# A nanobody against the epsilon subunit of ATP synthase

How does a small binder hold a surface that mixes oil and charge? On the epsilon subunit of F1 ATP synthase from Youngiibacter, the site is mostly beta strand, with isoleucines lying near lysines, arginines and threonines. Covering the hydrocarbon releases water, but any polar group buried along with it needs a new partner.

Target sequence: MKTFKLRIVTSRGRLVKTDVESFSGYTTEGSFQILPDHSPIIAILKDTDFTYSENGVKKSIRLEGGIMKFKENRLTITAARGAAV

Starting nanobody (VHH) sequence: QVQLQESGGGLVQAGGSLRLSCAASGNTSSILFMGWYRQAPGKEREFVAGITSSSTAVADSVKGRFTISRDNAKNTVYLQMNSLKPEDTAVYYCAALVDGSDDLYWGQGTQVTVSS

Predicted complex (target, then binder):
Amino acid sequence: MKTFKLRIVTSRGRLVKTDVESFSGYTTEGSFQILPDHSPIIAILKDTDFTYSENGVKKSIRLEGGIMKFKENRLTITAARGAAV
Amino acid sequence: QVQLQESGGGLVQAGGSLRLSCAASGNTSSILFMGWYRQAPGKEREFVAGITSSSTAVADSVKGRFTISRDNAKNTVYLQMNSLKPEDTAVYYCAALVDGSDDLYWGQGTQVTVSS
């Protein structure tokens, strides 16, 4: 299964660094899903739960105050707060 | 690399207004996002407002009271804070995300104190 790199950093440090098949949730402009080789995007995230698939396992994370950047098959998220669900 | 300088903080009575400024310098053409975060004593840093080339957002706790704007020619973002409350008392930090970096660049912060 094709993957991209996911990195999530908060004010308390790095929360997630792994390879994933998908990342989904909401921006201030609506719902989204990032798949491998997605076009470049930067977006401000809603304060909500996000989901991703890692080795076929669906996982969730709560992010608040997040900003995402996708480029060169790498998704970087910086958030004020975050916690695994 | 970028440097961020906040200004405009101070002491204000509840119900009052302040406008914070964050001037960016250095490699400013690489900036993708600028925003404001705050940290009150004994609390975690929280998002307040942010702006990209195509969107803005404000935290639910300050919606209708705070507005973010940007002057692209000056590489400066502003936080207009109206109807201030004592719970808005915090150090306010400017942050920027630049192309090629996985981390935010941070300013030194500016104190906002709202007295009742």
């Amino acid at each position: 299964m094709k993957t991209f790199k996911l990195r999530i950093v908060t004010s308390r440090g790095r929360l997630v660094k792994t390879d994933v098949e998908s990342f989904s949730g909401y921006t201030t402009e609506g719902s989204f899903q990032i798949l491998p080789d997605h076009s470049p995007i930067i977006a401000i995230l809603k304060d909500t739960d996000f989901t991703y698939s890692e080795n076929g396992v669906k996982k969730s994370i709560r992010l608040e105050g997040g900003i995402m950047k996708f480029k060169e098959n790498r998704l970087t998220i910086t958030a004020a707060r975050g916690a695994a669900v | 690399q970028v440097q961020l300088q906040e200004s405009g903080g101070g002491l204000v009575q509840a119900g009052g207004s302040l406008r914070l400024s964050c001037a960016a310098s250095g490699n400013t053409s690489s900036i993708l996002f600028m925003g404001w975060y705050r940290q009150a004593p004994g609390k975690e840093r929280e998002f307040v407002a942010g702006i990209t080339s195509s969107s803005t957002a404000v935290a639910d706790s300050v919606k209708g009271r705070f507005t973010i704007s940007r002057d692209n020619a000056k590489n400066t973002v502003y936080l207009q804070m109206n109807s201030l409350k004592p719970e808005d008392t915090a150090v306010y930090y400017c942050a920027a995300l630049v192309d090629g970096s996985d981390d935010l660049y941070w300013g030194q912060g500016t104190q906002v104190t709202v007295s009742s």

Residues are numbered sequentially along each chain, not by an antibody scheme. Every structure and outcome here comes from computation, and none from an assay. Each mutant carries one replacement in the binder and is compared with the parent, the best design up to that point.

## CDR2 and CDR3 along the target's strands

Q: Binder A57, in CDR2, rests against target I44. If we make A57G, do we lose predicted affinity?

A: No, predicted affinity is kept, and the parent stays. Glycine only grazes target T28 and I44, while binder F47 reaches I44 and binder T56 hydrogen-bonds to the T28 backbone. These contacts may offset the missing methyl.

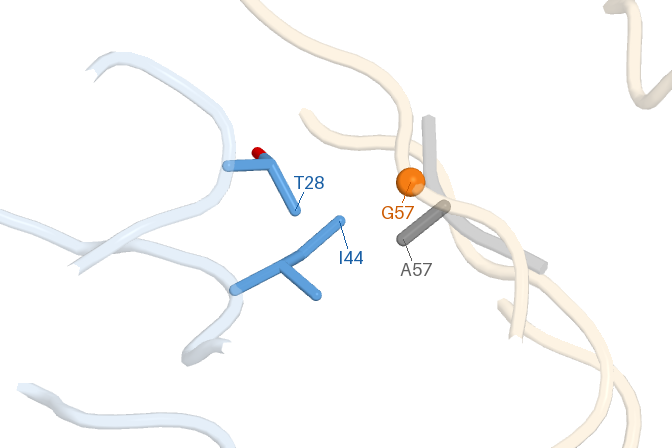
A57G near target T28 and I44, with the old side chain gray, the new one orange and target residues blue. Here and below, any dashes link polar atoms that lie close in one sampled model; the text counts only contacts that most of the models share.

Q: Binder L97, in CDR3, lies against target I67. Should L97R go into an affinity-maturation round?

A: No, it is predicted to undermine binding severely. Arginine hydrogen-bonds to target T76, but gives up the I67 packing and sits close to target K69. Repulsion between the two positive charges probably adds to the cost.

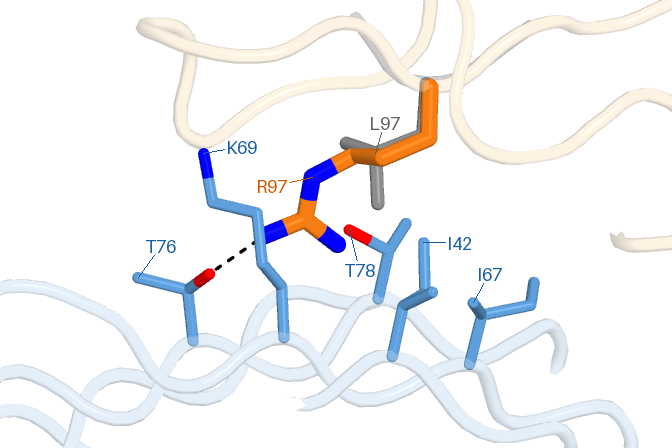
L97R with target I42, I67, K69, T76 and T78.

Q: L97I puts an isomer in place of that leucine on target I67. What is the predicted consequence for binding?

A: None. Isoleucine touches both I42 and I67 of the target, and binder D99 settles against target K71. Similar size and greasiness seem to make the two interchangeable. The parent keeps leucine.

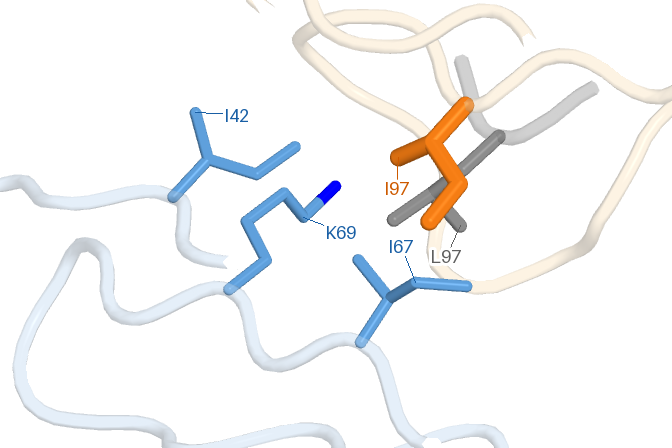
L97I with target I42, I67 and K69.

Q: Binder G50, in CDR2, only brushes target I44. True or false: compared with the parent, G50R changes predicted binding very little.

A: False, predicted binding deteriorates sharply. The mutant cannot be placed on the target with confidence, so there are no contacts to interpret. Plausibly, a long, charged side chain has no room here.

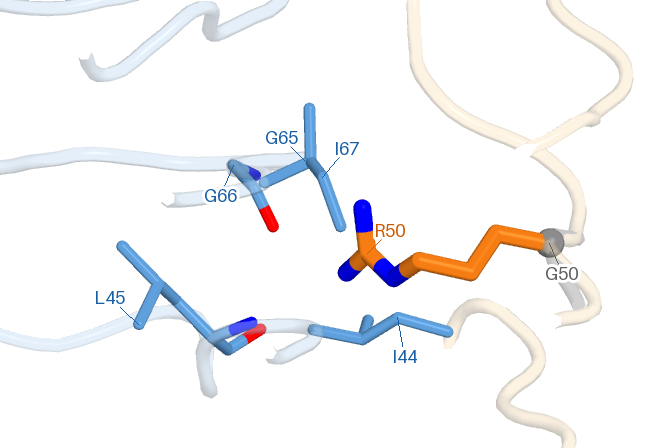
G50R laid onto the parent's pose, near target I44, G65 and I67.

Q: Binder S101, in CDR3, has a backbone hydrogen bond with target K69. Could S101T cost the binder some of its modelled grip?

A: No, the modelled grip stays as before. Threonine keeps the bond, which is presumably indifferent to an extra methyl. Serine remains in the parent.

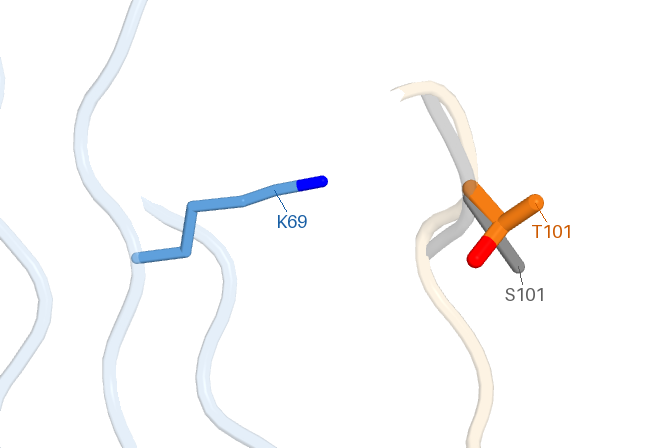
S101T beside target K69.

Q: Return to binder G50, with its faint touch on target I44. If we make G50W, do we lose predicted affinity?

A: Yes, predicted affinity falls. Tryptophan packs against target I67 and T78 and hydrogen-bonds to the G65 backbone, but the pose shifts. Binder L32 leaves target I42 for T76, binder F33 leaves target I44 for M68 and K69, and binder T52 loses I44 too. The bulk seems to push the binder out of its seat.

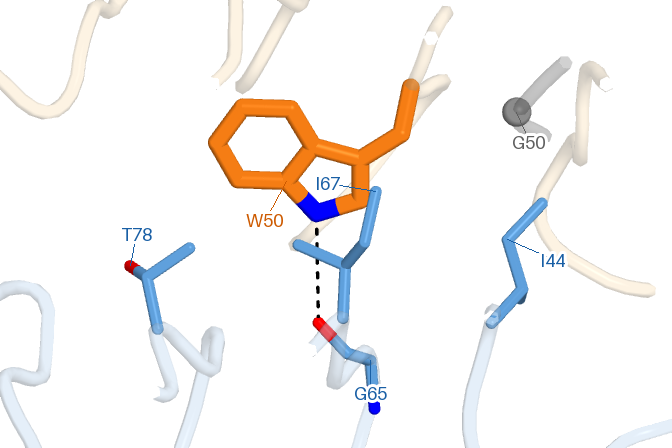
G50W with target I44, G65, I67 and T78.

## Around the isoleucine patch

Q: Binder L32, in CDR1, covers target I42. Does L32S belong in a maturation round?

A: No, it is expected to weaken binding. Serine scarcely reaches I42. Binder D99 switches its salt bridge from target K71 to K69, binder S101 loses its bond to K69, and binder Y37 gains one to the target G65 backbone. Lost hydrophobic cover is the likely cause.

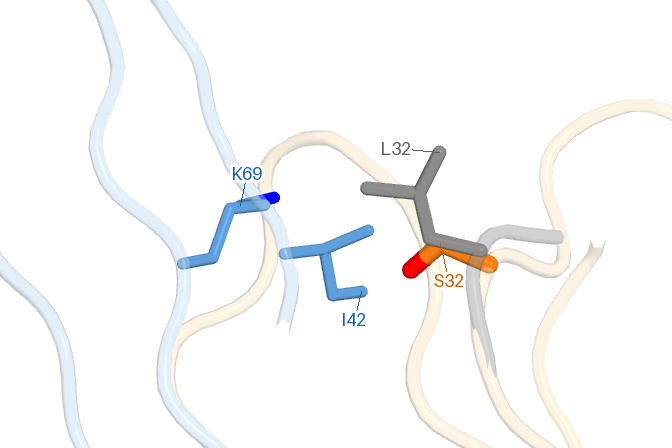
L32S with target I42 and K69.

Q: Binder L104, in CDR3, sits on target T78. What verdict describes the predicted effect of L104Y on binding?

A: Decline. Tyrosine packs against target I67 and T78 and hydrogen-bonds to the G65 and T78 backbones, and binder Y37 also bonds to G65. However, binder D102 loses its hydrogen bond to target T76. The larger ring may disturb CDR3 more than its contacts repay.

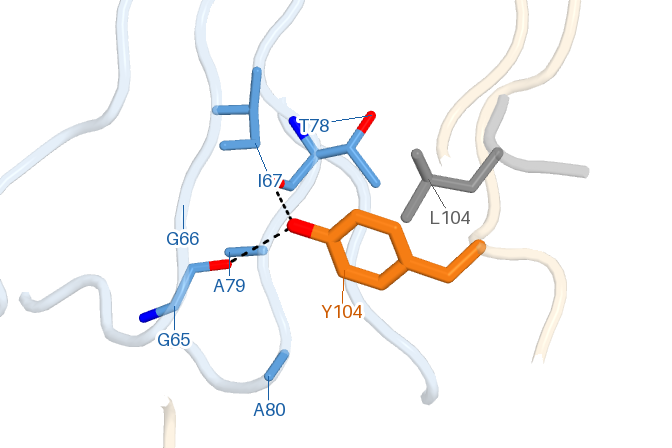
L104Y with target G65, I67, T78 and A80.

Q: Binder T52, in CDR2, leans on target I44. True or false: T52I leaves predicted binding much as it is in the parent.

A: False, predicted binding deteriorates. Isoleucine spreads over target I42, A43 and I44, which looks like a good chemical match. The contacts do not explain the loss.

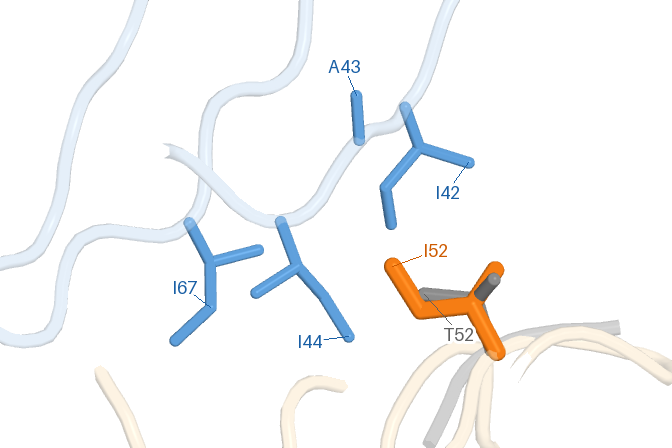
T52I with target I42, A43, I44 and I67.

Q: Its neighbour, binder I51, hardly meets target I44. Could I51V loosen the computed grip?

A: No, the computed grip is unchanged. Valine is just as marginal to I44, so the lost carbon probably does little at the interface. The parent is still the starting design.

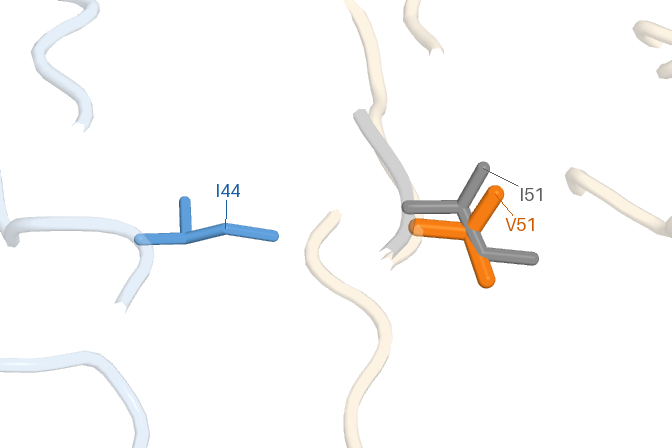
I51V near target I44.

## CDR1 and its neighbours

Q: Binder M34, in CDR1, has no lasting contact with the target. If we make M34V, do we lose predicted affinity?

A: No, we gain predicted affinity, and this mutant becomes the parent. Valine makes no steady contact either, but binder D103 forms a salt bridge with target R7. The effect is probably indirect, perhaps through internal packing that positions the loops.

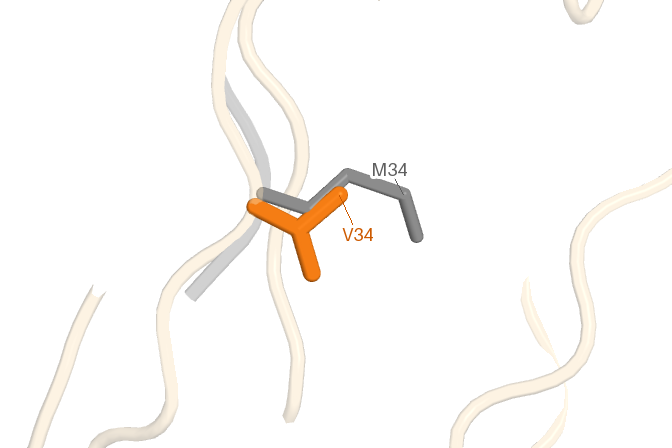
M34V, with no target residue close enough to be drawn.

Q: Next door, binder F33 lies across target I44 and I67. Should F33L go forward for maturation?

A: No, predicted binding suffers badly. Leucine touches target I42, I44 and I67, while binder F47 gains target I44 and binder A57 gains target T28. Those contacts do not account for so large a drop, but a branched chain may be a poor substitute for a flat ring.

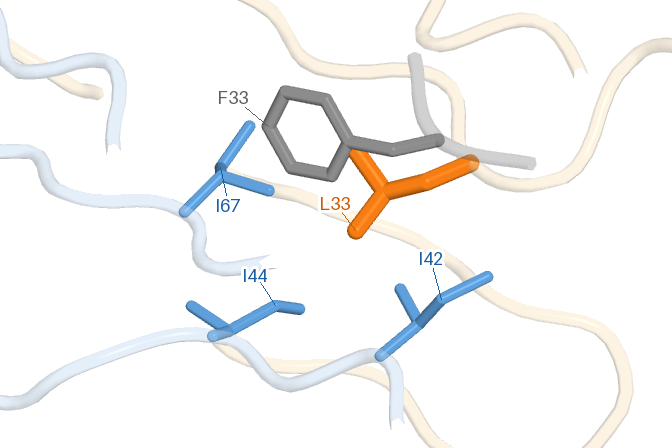
F33L with target I42, I44 and I67.

Q: With V34 in the parent, binder A57 still rests on target I44. What does A57G do to predicted binding in this background?

A: Nothing. Glycine again just skims target T28 and I44, this time without new contacts elsewhere. The methyl appears dispensable, though the parent retains it.

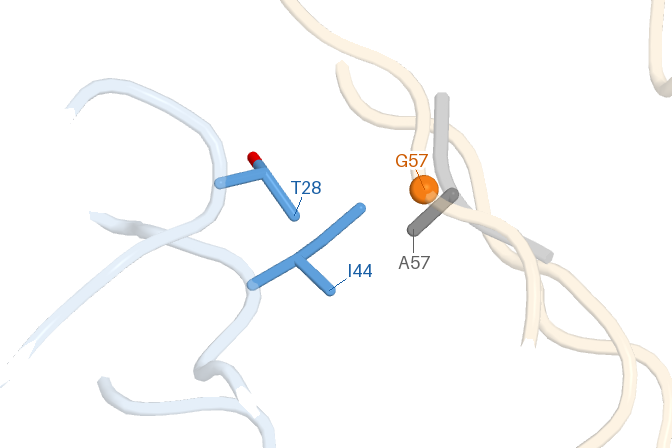
A57G in the V34 parent, near target T28 and I44.

Q: Consider again binder F33, on target I44 and I67. True or false: F33T makes little difference to predicted binding.

A: False, predicted binding deteriorates greatly, and no reliable pose emerges. Threonine is likely too short and polar to cover the two isoleucines.

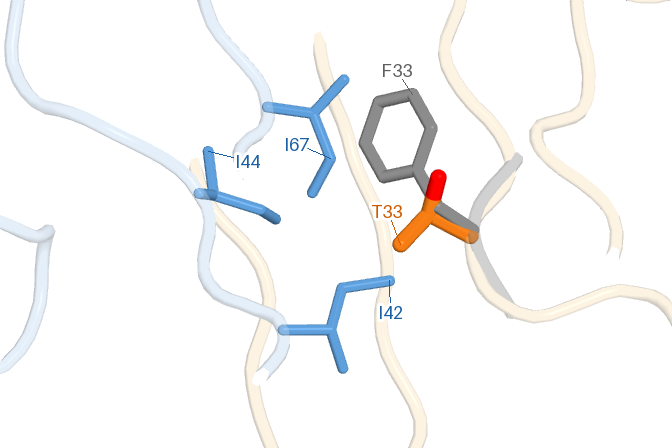
F33T laid onto the parent's pose, with target I42, I44 and I67.

## The CDR1 and CDR3 contacts

Q: In this parent, binder L97 only lightly touches target I42, I67 and K69. Could L97F cost some of the modelled grip?

A: Yes, the modelled grip loosens. The ring presses against all three, plus target T76 and T78. Binder L32 also reaches K69, and binder V98 gains a backbone hydrogen bond with it. More contact need not mean better fit, and this space may suit only something leucine-sized.

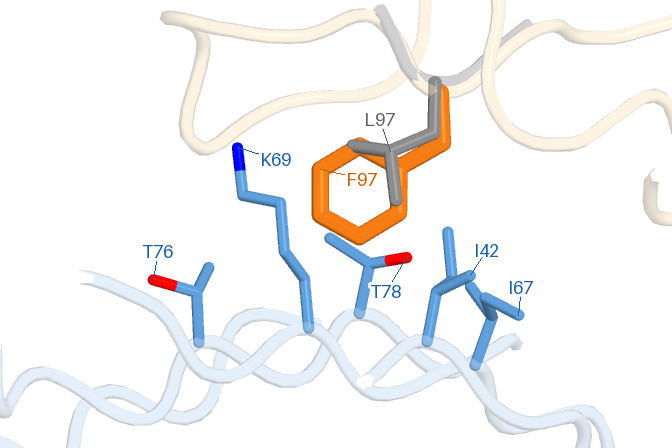
L97F with target I42, I67, K69, T76 and T78.

Q: F33Y adds a hydroxyl to the binder ring lying on target I44 and I67. Do we lose predicted affinity?

A: No, predicted affinity rises, and Y33 joins V34 in the parent. Tyrosine covers the same isoleucines. Keeping the ring presumably preserves the fit, but no new hydrogen bond to the target appears to explain the gain.

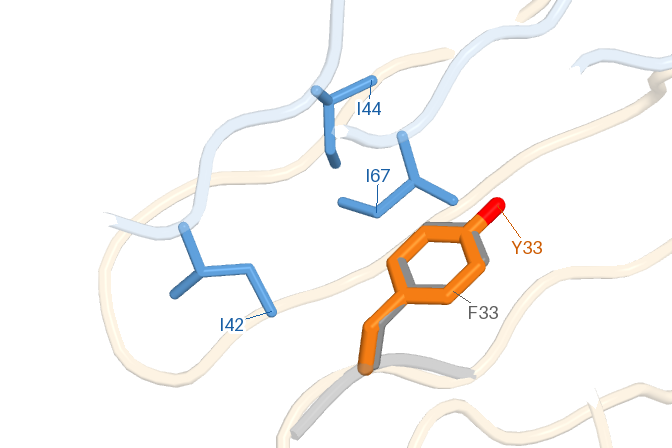
F33Y with target I42, I44 and I67.

Q: Binder Y33 now spans target I44 and I67. Should Y33R enter a maturation round?

A: No, it is predicted to damage binding heavily, and the mutant has no dependable pose. Arginine removes the aromatic ring and would bring a charge onto hydrocarbon, probably a costly exchange.

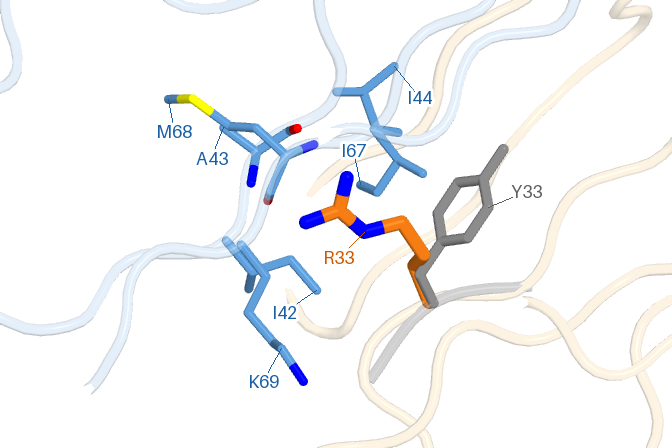
Y33R laid onto the parent's pose, with target I42, I44, I67 and K69.

Q: Binder V98, in CDR3, makes only glancing contact with target K69. Which verdict sums up the predicted effect of V98T on binding?

A: Improvement, so the replacement is kept. T98 forms a backbone hydrogen bond with K69, and binder D99 gains backbone bonds with target K69 and K71. Threonine has valine's shape but is more polar, and may help the loop settle along the target strand.

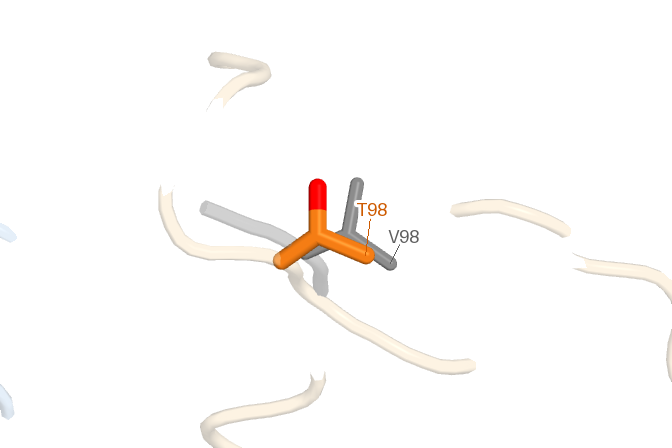
V98T, with no target residue close enough to be drawn.

## The whole interface

The best design combines F33Y, M34V and V98T. It is predicted to bind far better than the start, with a confidently modelled interface.

Final sequence: QVQLQESGGGLVQAGGSLRLSCAASGNTSSILYVGWYRQAPGKEREFVAGITSSSTAVADSVKGRFTISRDNAKNTVYLQMNSLKPEDTAVYYCAALTDGSDDLYWGQGTQVTVSS

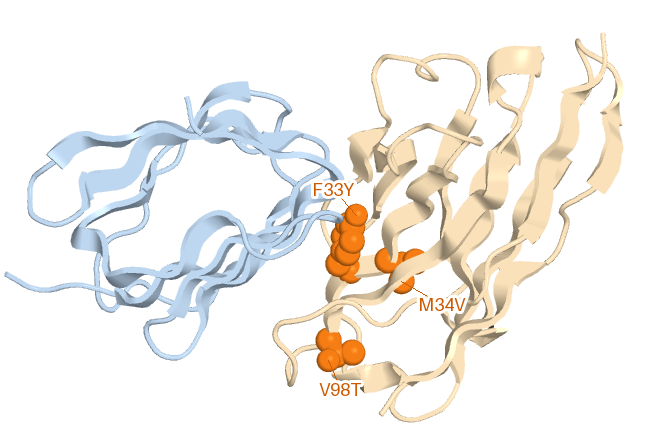
The final complex, with the target pale blue, the binder pale orange and the side chains that differ from the start as orange spheres.

So what does this target want? Over its isoleucines, the predictions favor an aromatic ring at binder position 33, preferably tyrosine, on target I44 and I67, with binder L32 covering target I42. Nearby they favor modest sizes: glycine at binder position 50, threonine at 52, leucine or isoleucine at 97, and leucine at 104 against target T78. Valine is preferred to methionine at 34, apparently as indirect support.

Around the patch, the favored design meets positive charge with acids. Binder E44 pairs with target R12, D99 with target K71, D102 with target K69 and D103 with target R7. Binder T98, D99 and S101 add backbone hydrogen bonds to target K69. The conservative replacements tried at binder positions 51, 57 and 101 make little predicted difference.

The predictions argue against arginine at binder positions 33, 50 and 97, large rings at 50, 97 and 104, isoleucine at 52, serine at 32 and, emphatically, giving up the aromatic ring at 33.